User: What is the target, and where does the binder sit?

Target: MKENLLKEKSTKFAIRIINLYKYLRDCKKETILSKQILRSGTSIGANIREAIYAESHLDFIHKYSISQKECSETEYWLYLLQQTEYISDEQYESINTDCLEILKLLTATIVKLKNNGNIP

Starting binder: MSQEEKKKLASKIVNDYSDKIRKKLGGKFSEEDIEGIKDVFRDLLLDQANKDPSDESVRKLIENLIDSL

The predicted pose of the binder on its target:
Amino acid sequence: MKENLLKEKSTKFAIRIINLYKYLRDCKKETILSKQILRSGTSIGANIREAIYAESHLDFIHKYSISQKECSETEYWLYLLQQTEYISDEQYESINTDCLEILKLLTATIVKLKNNGNIP
Amino acid sequence: MSQEEKKKLASKIVNDYSDKIRKKLGGKFSEEDIEGIKDVFRDLLLDQANKDPSDESVRKLIENLIDSL
């Protein structure tokens, strides 16, 4: 259930990042930060999928932690694109909101796995 | 494995998966778009080969990247 939600959201985000890359390349002639964000933004979903094959809770948490790192890196690239006026404030807020939503879901899952939740 | 051999491994595997990448992205993206995505995937695969140069570990990564699209 939550894994399906993360897979769905990370796919939608990856496609959005590919479209951002295309926009930056074609309309803004920006090819350096756009490749960096394409790299970090597509890695989020890849690491979520790799966690499906985790052999332990620790391995699963590790893979999700890597996705968290990629979310943080993506936030940094988005911030730099906004600060250099390659994207508007509205574009930044919209895309960054999607990124933060994925980060929050990853964090909540990790916290639940670290907490030994008793279900009466 | 040398850095040159790792680069060749990453490049070979991206090429092996090129048709799958193209099919996944469909007609919505141009060949220039797809080549840019392949360039980024090649860099990611090189990073993976630096951690674990096995053919299987690098192929697993690109399969996960494609599945995430």
């Amino acid at each position: 259930m939550k894994e399906n939600l993360l897979k769905e959201k990370s796919t939608k985000f990856a496609i959005r990042i590919i479209n951002l890359y295309k926009y930056l390349r074609d309309c803004k002639k920006e090819t350096i930060l756009s490749k960096q964000i394409l790299r970090s933004g597509t890695s989020i979903g890849a690491n979520i999928r790799e966690a499906i094959y985790a052999e332990s809770h620790l391995d699963f948490i590790h893979k999700y932690s890597i996705s968290q790192k990629e979310c943080s890196e993506t936030e940094y690239w988005l911030y730099l694109l906004q600060q250099t006026e390659y994207i508007s404030d509205e574009q930044y807020e919209s895309i960054n909101t999607d990124c933060l939503e994925i980060l929050k879901l990853l964090t909540a899952t990790i916290v639940k796995l670290k907490n030994n939740g008793n279900i009466p | 494995m040398s850095q040159e051999e790792k680069k060749k491994l990453a490049s070979k595997i991206v090429n092996d998966y090129s048709d799958k990448i193209r099919k996944k992205l469909g007609g919505k993206f141009s060949e220039e778009d797809i080549e840019g995505i392949k360039d980024v995937f090649r860099d990611l695969l090189l990073d993976q080969a630096n951690k674990d140069p096995s053919d299987e570990s690098v192929r697993k990564l690109i399969e996960n990247l494609i599945d995430s699209l």

Expert: The target is a bacterial four helix bundle protein. Its helical site mixes nonpolar residues, including Ile18, Leu38 and Ala46, with charged ones: Lys22, Arg25, Asp26, Arg39, Arg49 and Glu50. The 69-residue minibinder meets it with helices 2 and 3 and a loop. All structures and binding effects here are predicted, not measured.

User: Rate G36V as positive, negative or null for affinity.

Expert: Strongly negative, by prediction. Binder Gly36, in helix 2, grazes target Tyr21 and Leu38, and the mutant has no reliable docked structure. There may be too little room for a branched side chain.

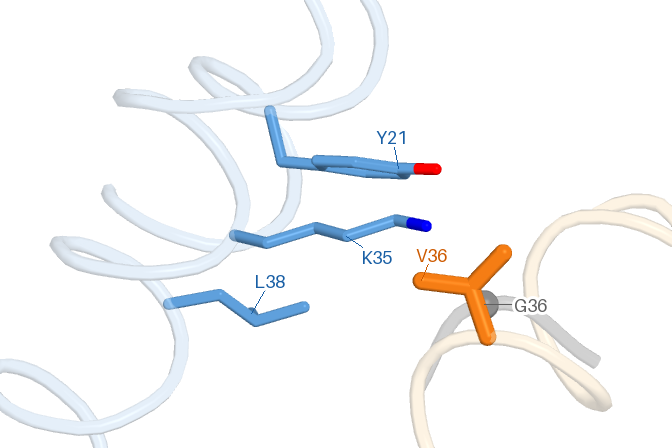
G36V beside target Tyr21, Lys35 and Leu38, with the old residue gray, the new one orange and target residues blue. In every panel, a dashed line is a polar contact in that particular model; the text goes by what most predictions agree on, which may be fewer bonds.

User: Does I37P improve binding?

Expert: No, a large predicted regression. Binder Ile37 rests against target Ile18, whereas the mutant cannot be placed with confidence. Proline lacks a backbone NH and probably distorts helix 2.

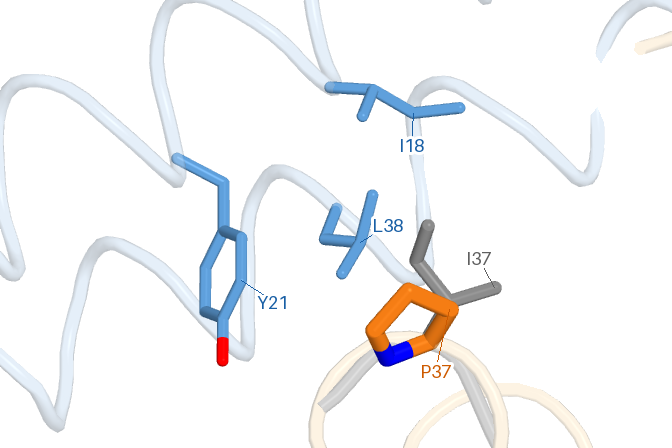
I37P overlaid on the earlier pose, near target Ile18, Tyr21 and Leu38.

User: D33Q: keep or toss?

Expert: Toss; modelled binding worsens sharply. Binder Asp33, in helix 2, forms salt bridges with target Lys22 and Arg25, despite lying near target Asp26. Neutral glutamine cannot pair charges, which may be why no dependable complex emerges.

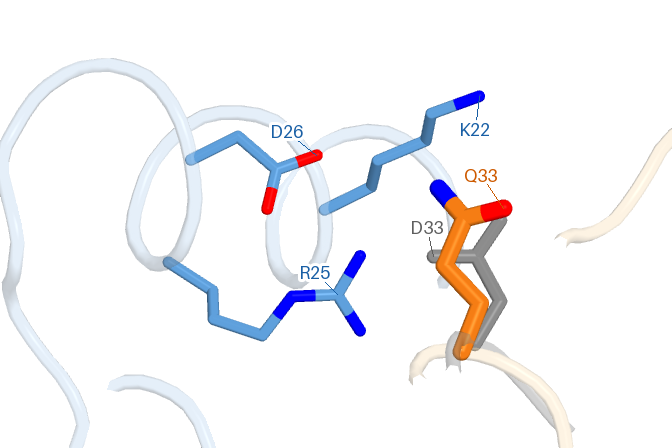
D33Q overlaid on the earlier pose, near target Lys22, Arg25 and Asp26.

User: Tell me if V40A compromises binding.

Expert: It doesn't; predicted binding strengthens, making this mutant the incumbent, the best design so far. Binder Val40 lies against target Lys35, Leu38 and Arg39. Alanine retains the latter two, and binder Leu44 gains contact with target Ser43. The smaller side chain may let helix 2 settle closer.

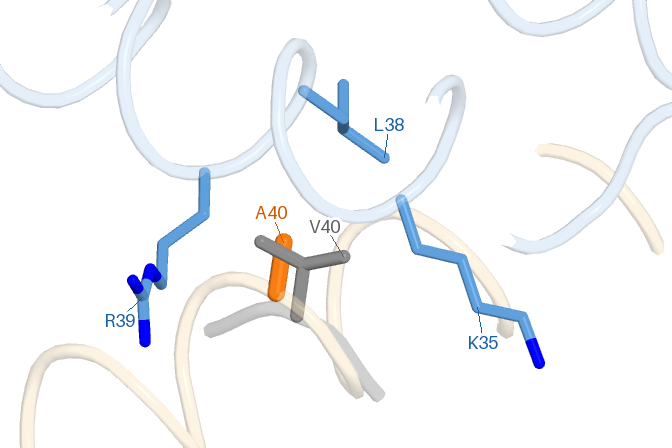
V40A beside target Lys35, Leu38 and Arg39.

User: How does adding S68A rate for affinity?

Expert: Positive, by prediction, so it joins V40A in the incumbent. At this helix 3 position, both residues touch target Gly45 and Arg49 and make a backbone hydrogen bond to target Thr11. The unchanged contacts don't explain the gain.

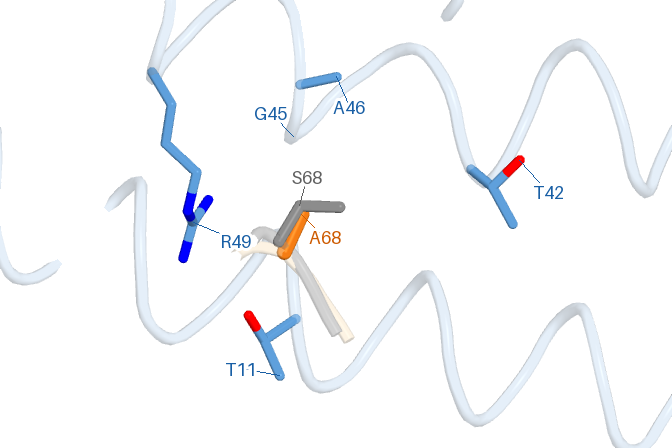
S68A beside target Thr11, Gly45 and Arg49.

User: Is D33H an improvement?

Expert: No, computed binding falls steeply, and the docking becomes uncertain. Histidine is bulkier and mostly neutral, so it probably cannot replace aspartate's bridges to target Lys22 and Arg25.

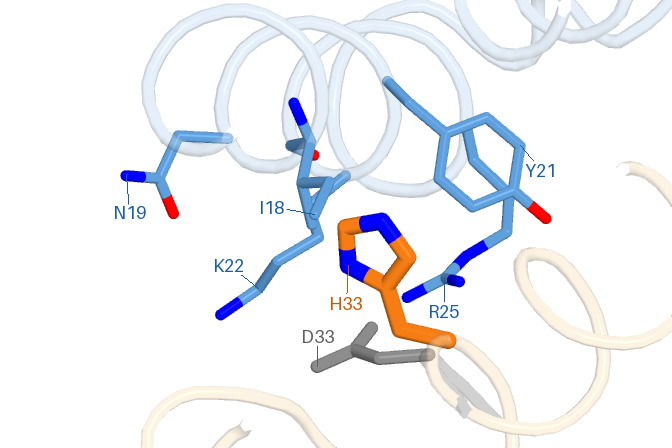
D33H overlaid on the earlier pose, near target Tyr21, Lys22 and Arg25.

User: Keep or toss D47E+N64L+L65A?

Expert: Toss; predicted binding worsens. In helix 2, binder Glu47 loses the bridge to target Arg39 and approaches the like-charged target Glu70. In helix 3, Leu64 trades target Ala46 for Glu50 and Tyr53, while Ala65 only brushes that same Ala46, against which leucine rests. Binder Leu44 and Lys60 also lose contacts. No single change can be blamed.

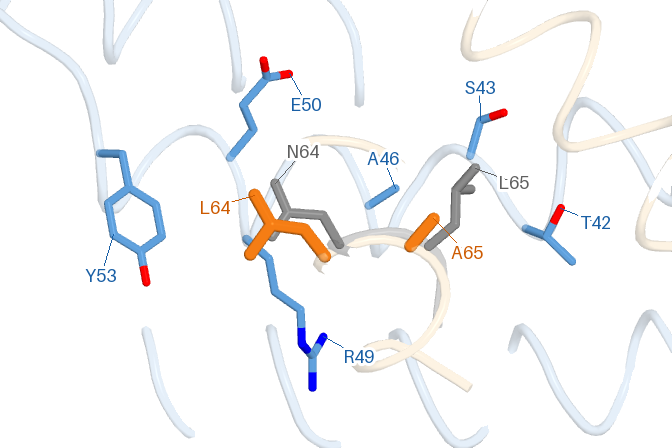
N64L+L65A beside target Ala46, Arg49, Glu50 and Tyr53.

User: Does G36Q+F41H+L44V compromise binding?

Expert: Yes, severely in the prediction, which gives no trustworthy complex. In the incumbent, Gly36 skims target Tyr21 and Leu38, Phe41 skims target Thr42, and Leu44 covers target Arg39 and Ser43. Crowding at position 36 would fit G36V, but these three helix 2 changes cannot be separated.

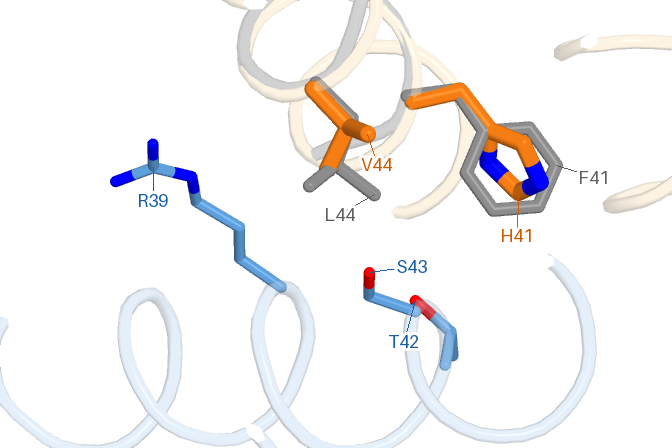
F41H+L44V overlaid on the earlier pose, near target Arg39, Thr42 and Ser43.

User: Rate D47E alone: positive, negative or null?

Expert: Null, as modelled, so the incumbent stays. Here the longer acid preserves the bridge to target Arg39, though it nears target Glu70. This change alone therefore doesn't account for the loss with D47E+N64L+L65A.

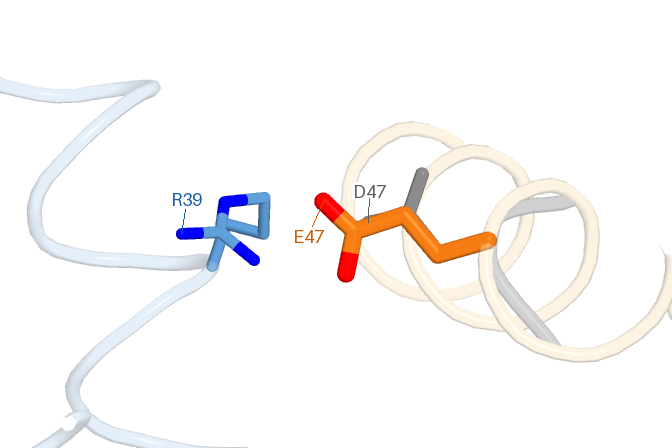
D47E beside target Arg39.

User: Does the N64D mutant bind better?

Expert: No, it is predicted to bind far worse. Binder Asn64 sits against target Ala46 and Arg49, and the mutant finds no convincing placement. Repulsion from nearby target Glu50 is one possible cause.

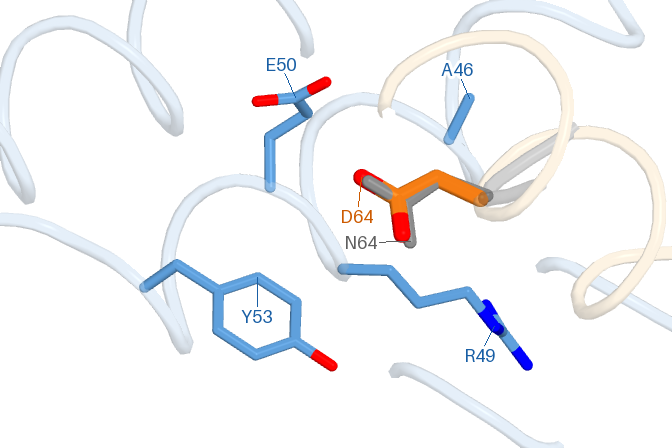
N64D overlaid on the earlier pose, near target Ala46, Arg49 and Glu50.

User: A40G+L65R+D67Q: keep or toss?

Expert: Toss; expected binding is much weaker, with no reliable docking. In the incumbent, Ala40 touches target Leu38 and Arg39, Leu65 touches target Ala46, and Asp67 pairs with target Arg49. Glycine can loosen a helix, arginine puts charge at a nonpolar contact, and glutamine forfeits a salt bridge. Any could contribute.

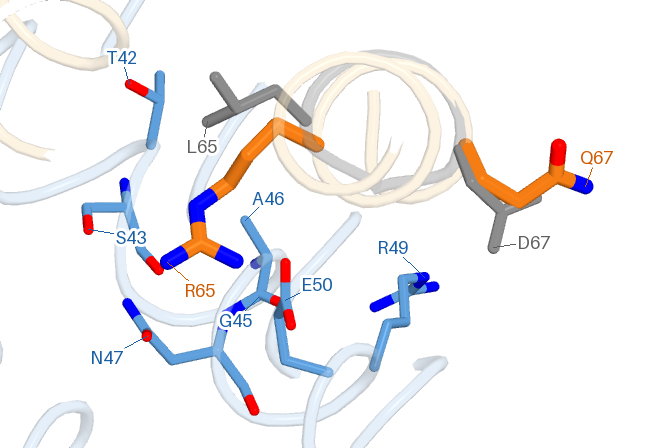
L65R+D67Q overlaid on the earlier pose, near target Thr42, Ala46 and Arg49.

User: Tell me whether E4S harms binding.

Expert: No, predicted binding is about the same, and the incumbent stands. Neither residue at this helix 1 position makes lasting contact with the target.

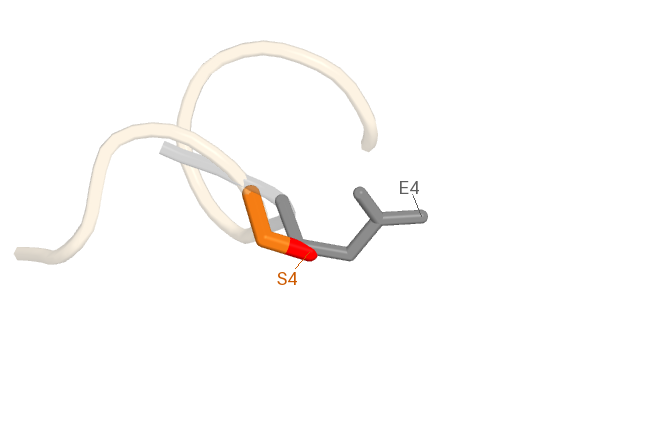
E4S, with no target residue close enough to draw.

User: How would you rate E32K+I37V+L61K?

Expert: Positive for computed affinity, and all three enter the incumbent. In helix 2, binder Glu32 pairs with target Arg25 but lies near target Asp26. Lysine bridges to that aspartate instead and makes a backbone hydrogen bond to the arginine, despite their like charges. Binder Val37 still meets target Ile18. In helix 3, Leu61 hardly reaches the target, whereas Lys61 hydrogen bonds to target Asn47 and pairs with target Glu50.

Elsewhere, binder Phe29 shifts from target Lys22 to Asn19, and binder Asn64 replaces Lys60 against target Glu50. The new polar contacts plausibly help, but no change is isolated.

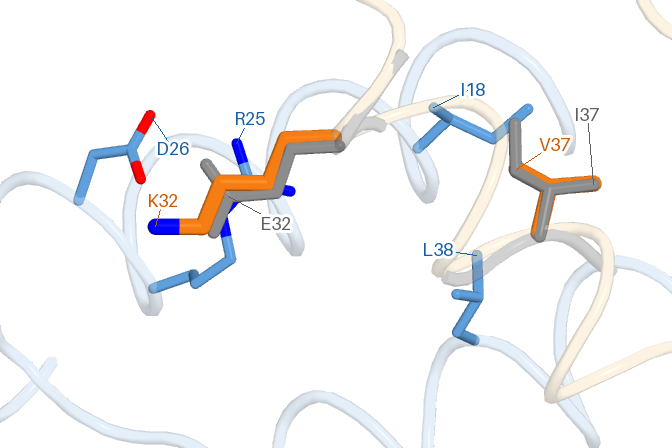
E32K+I37V beside target Ile18, Arg25, Asp26 and Leu38.

User: Does F29Y represent an improvement?

Expert: No; predicted binding is neither better nor worse, so Phe29 stays in the binder's loop. Both rings lie against target Ile18. Tyrosine turns packing against target Asn19 into a hydrogen bond, perhaps only repaying the cost of taking its hydroxyl out of water.

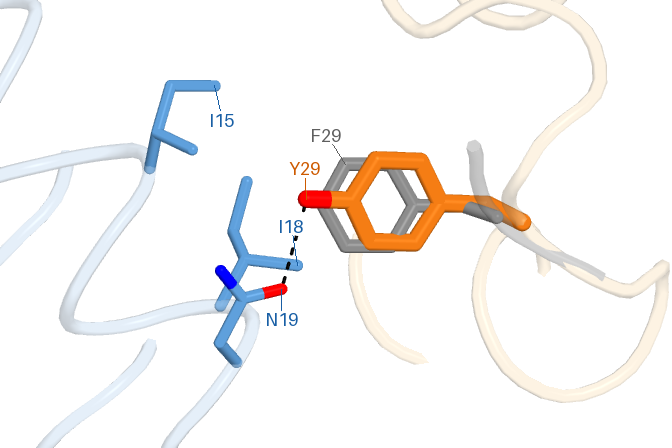
F29Y beside target Ile15, Ile18 and Asn19.

User: Binding-wise, keep or toss G36I+N64Y+L65T?

Expert: Toss; modelled binding drops greatly. Binder Ile36 presses against target Tyr21 and Arg25, Tyr64 exchanges target Arg49 for Tyr53, and Thr65 scarcely reaches target Ala46. Binder Phe41 gains target Thr42, but Lys32 loses its hydrogen bond to target Arg25, and Ala40 loses target Arg39. Bulk at position 36 may displace helix 2, though the other changes could matter too.

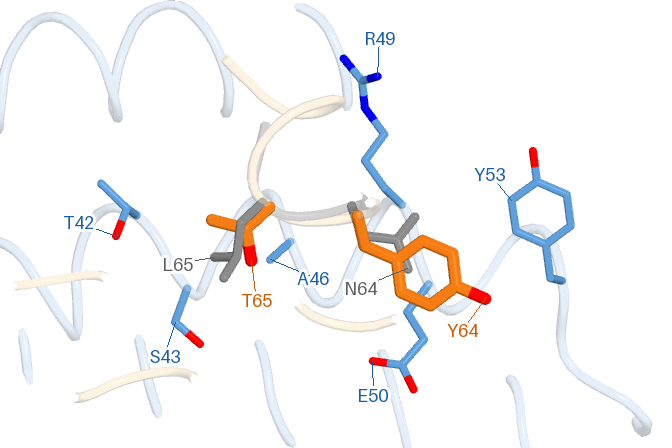
N64Y+L65T beside target Ala46, Arg49, Glu50 and Tyr53.

User: Is binding compromised by K28L+F29R+D67L?

Expert: Yes, heavily by prediction, and the binder's placement is uncertain. In the incumbent, loop residue Lys28 grazes target Ile15 and Lys22, Phe29 covers target Ile18 and Asn19, and Asp67 bridges to target Arg49. Losing the ring, the salt bridge or both may be responsible.

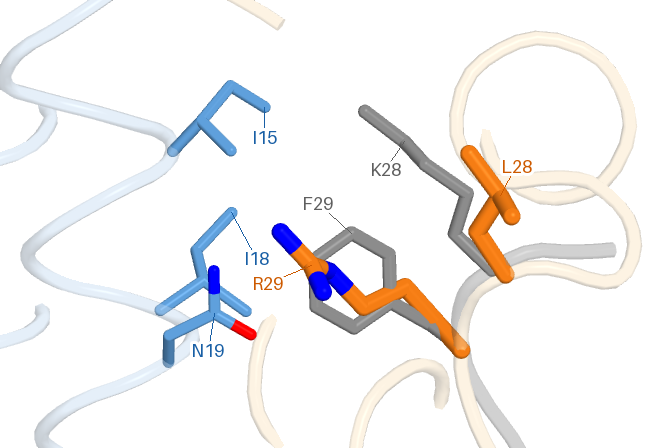
K28L+F29R overlaid on the earlier pose, near target Ile15, Ile18 and Asn19.

User: Rate D33S+F41M+A68I for affinity.

Expert: Strongly negative, as computed, with no credible complex. Serine removes the charge facing target Lys22 and Arg25, methionine replaces a ring that brushes target Thr42, and isoleucine adds bulk beside target Gly45. Judging from the other position 33 mutants, D33S might suffice.

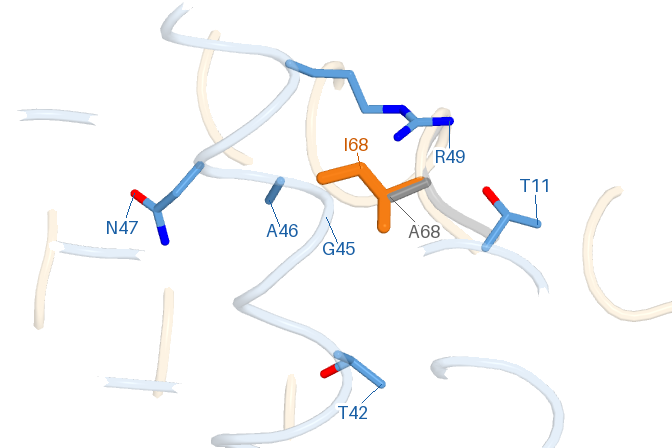
A68I overlaid on the earlier pose, near target Thr11, Gly45 and Arg49.

User: Does D33A improve on the incumbent?

Expert: No, it is a large predicted regression, again without a dependable pose. Since a small replacement fares badly too, the likely cause is the lost pairing with target Lys22 and Arg25 rather than crowding.

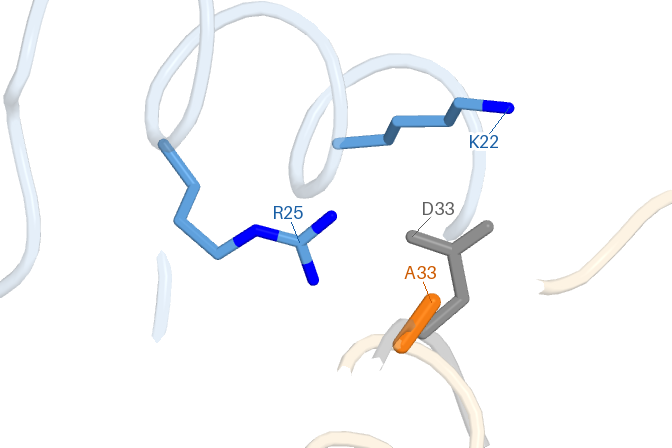
D33A overlaid on the earlier pose, near target Lys22 and Arg25.

User: K32Y+A68T+L69I: keep or toss?

Expert: Either; predicted binding is about equal, so the incumbent remains. Binder Tyr32 still touches target Arg25 but loses the hydrogen bond to it and the bridge to target Asp26. Binder Thr68 gives up target Arg49 and hydrogen bonds to the backbone of target Ala46, while the terminal residue 69 still makes only glancing contact. Binder Phe41 and Leu65 gain target Thr42, while Asn64 and Asp67 each lose a contact. Gains and losses may cancel.

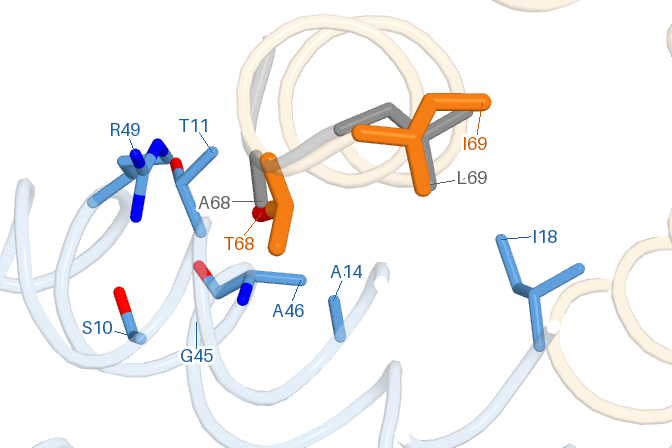
A68T+L69I beside target Thr11, Ala14, Ile18, Gly45 and Ala46.

User: Which design is best overall?

Expert: The one carrying E32K+I37V+V40A+L61K+S68A. It is predicted to bind far better than the start, with a confidently modelled interface.

Its sequence: MSQEEKKKLASKIVNDYSDKIRKKLGGKFSEKDIEGVKDAFRDLLLDQANKDPSDESVRKKIENLIDAL

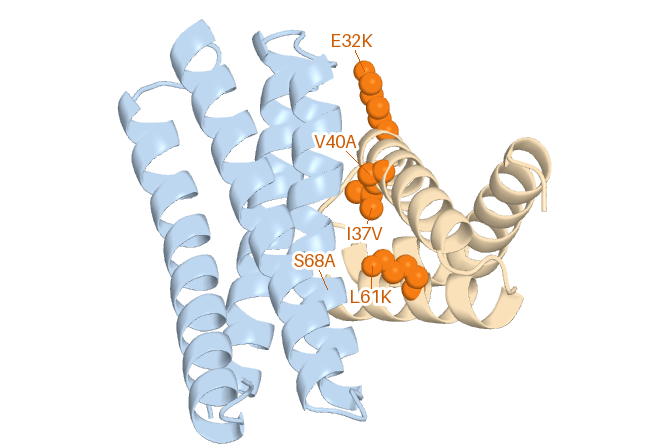
The final complex, with the target pale blue, the binder pale orange and side chains that differ from the start as orange spheres.

User: What does this target want from a binder?

Expert: The predictions favor matched charges around compact nonpolar contacts. The clearest need is binder Asp33, facing target Lys22 and Arg25. The best design also pairs its Asp43 with target Arg39 and its Asp67 with target Arg49. Binder lysines at 32 and 61 meet target Asp26 and Glu50, although their benefit appears only in combination, and position 32 can also hold tyrosine.

For packing, the predictions favor an aromatic ring at binder position 29 and valine or isoleucine at 37, both against target Ile18. They favor alanine at 40 and 68, with threonine tolerated at 68 in one combination. Binder Leu44 and Leu65 look worth retaining, though neither is changed alone.

They argue against neutralizing binder Asp33, putting proline at 37, placing aspartate at 64, or replacing Gly36 with a bulky residue.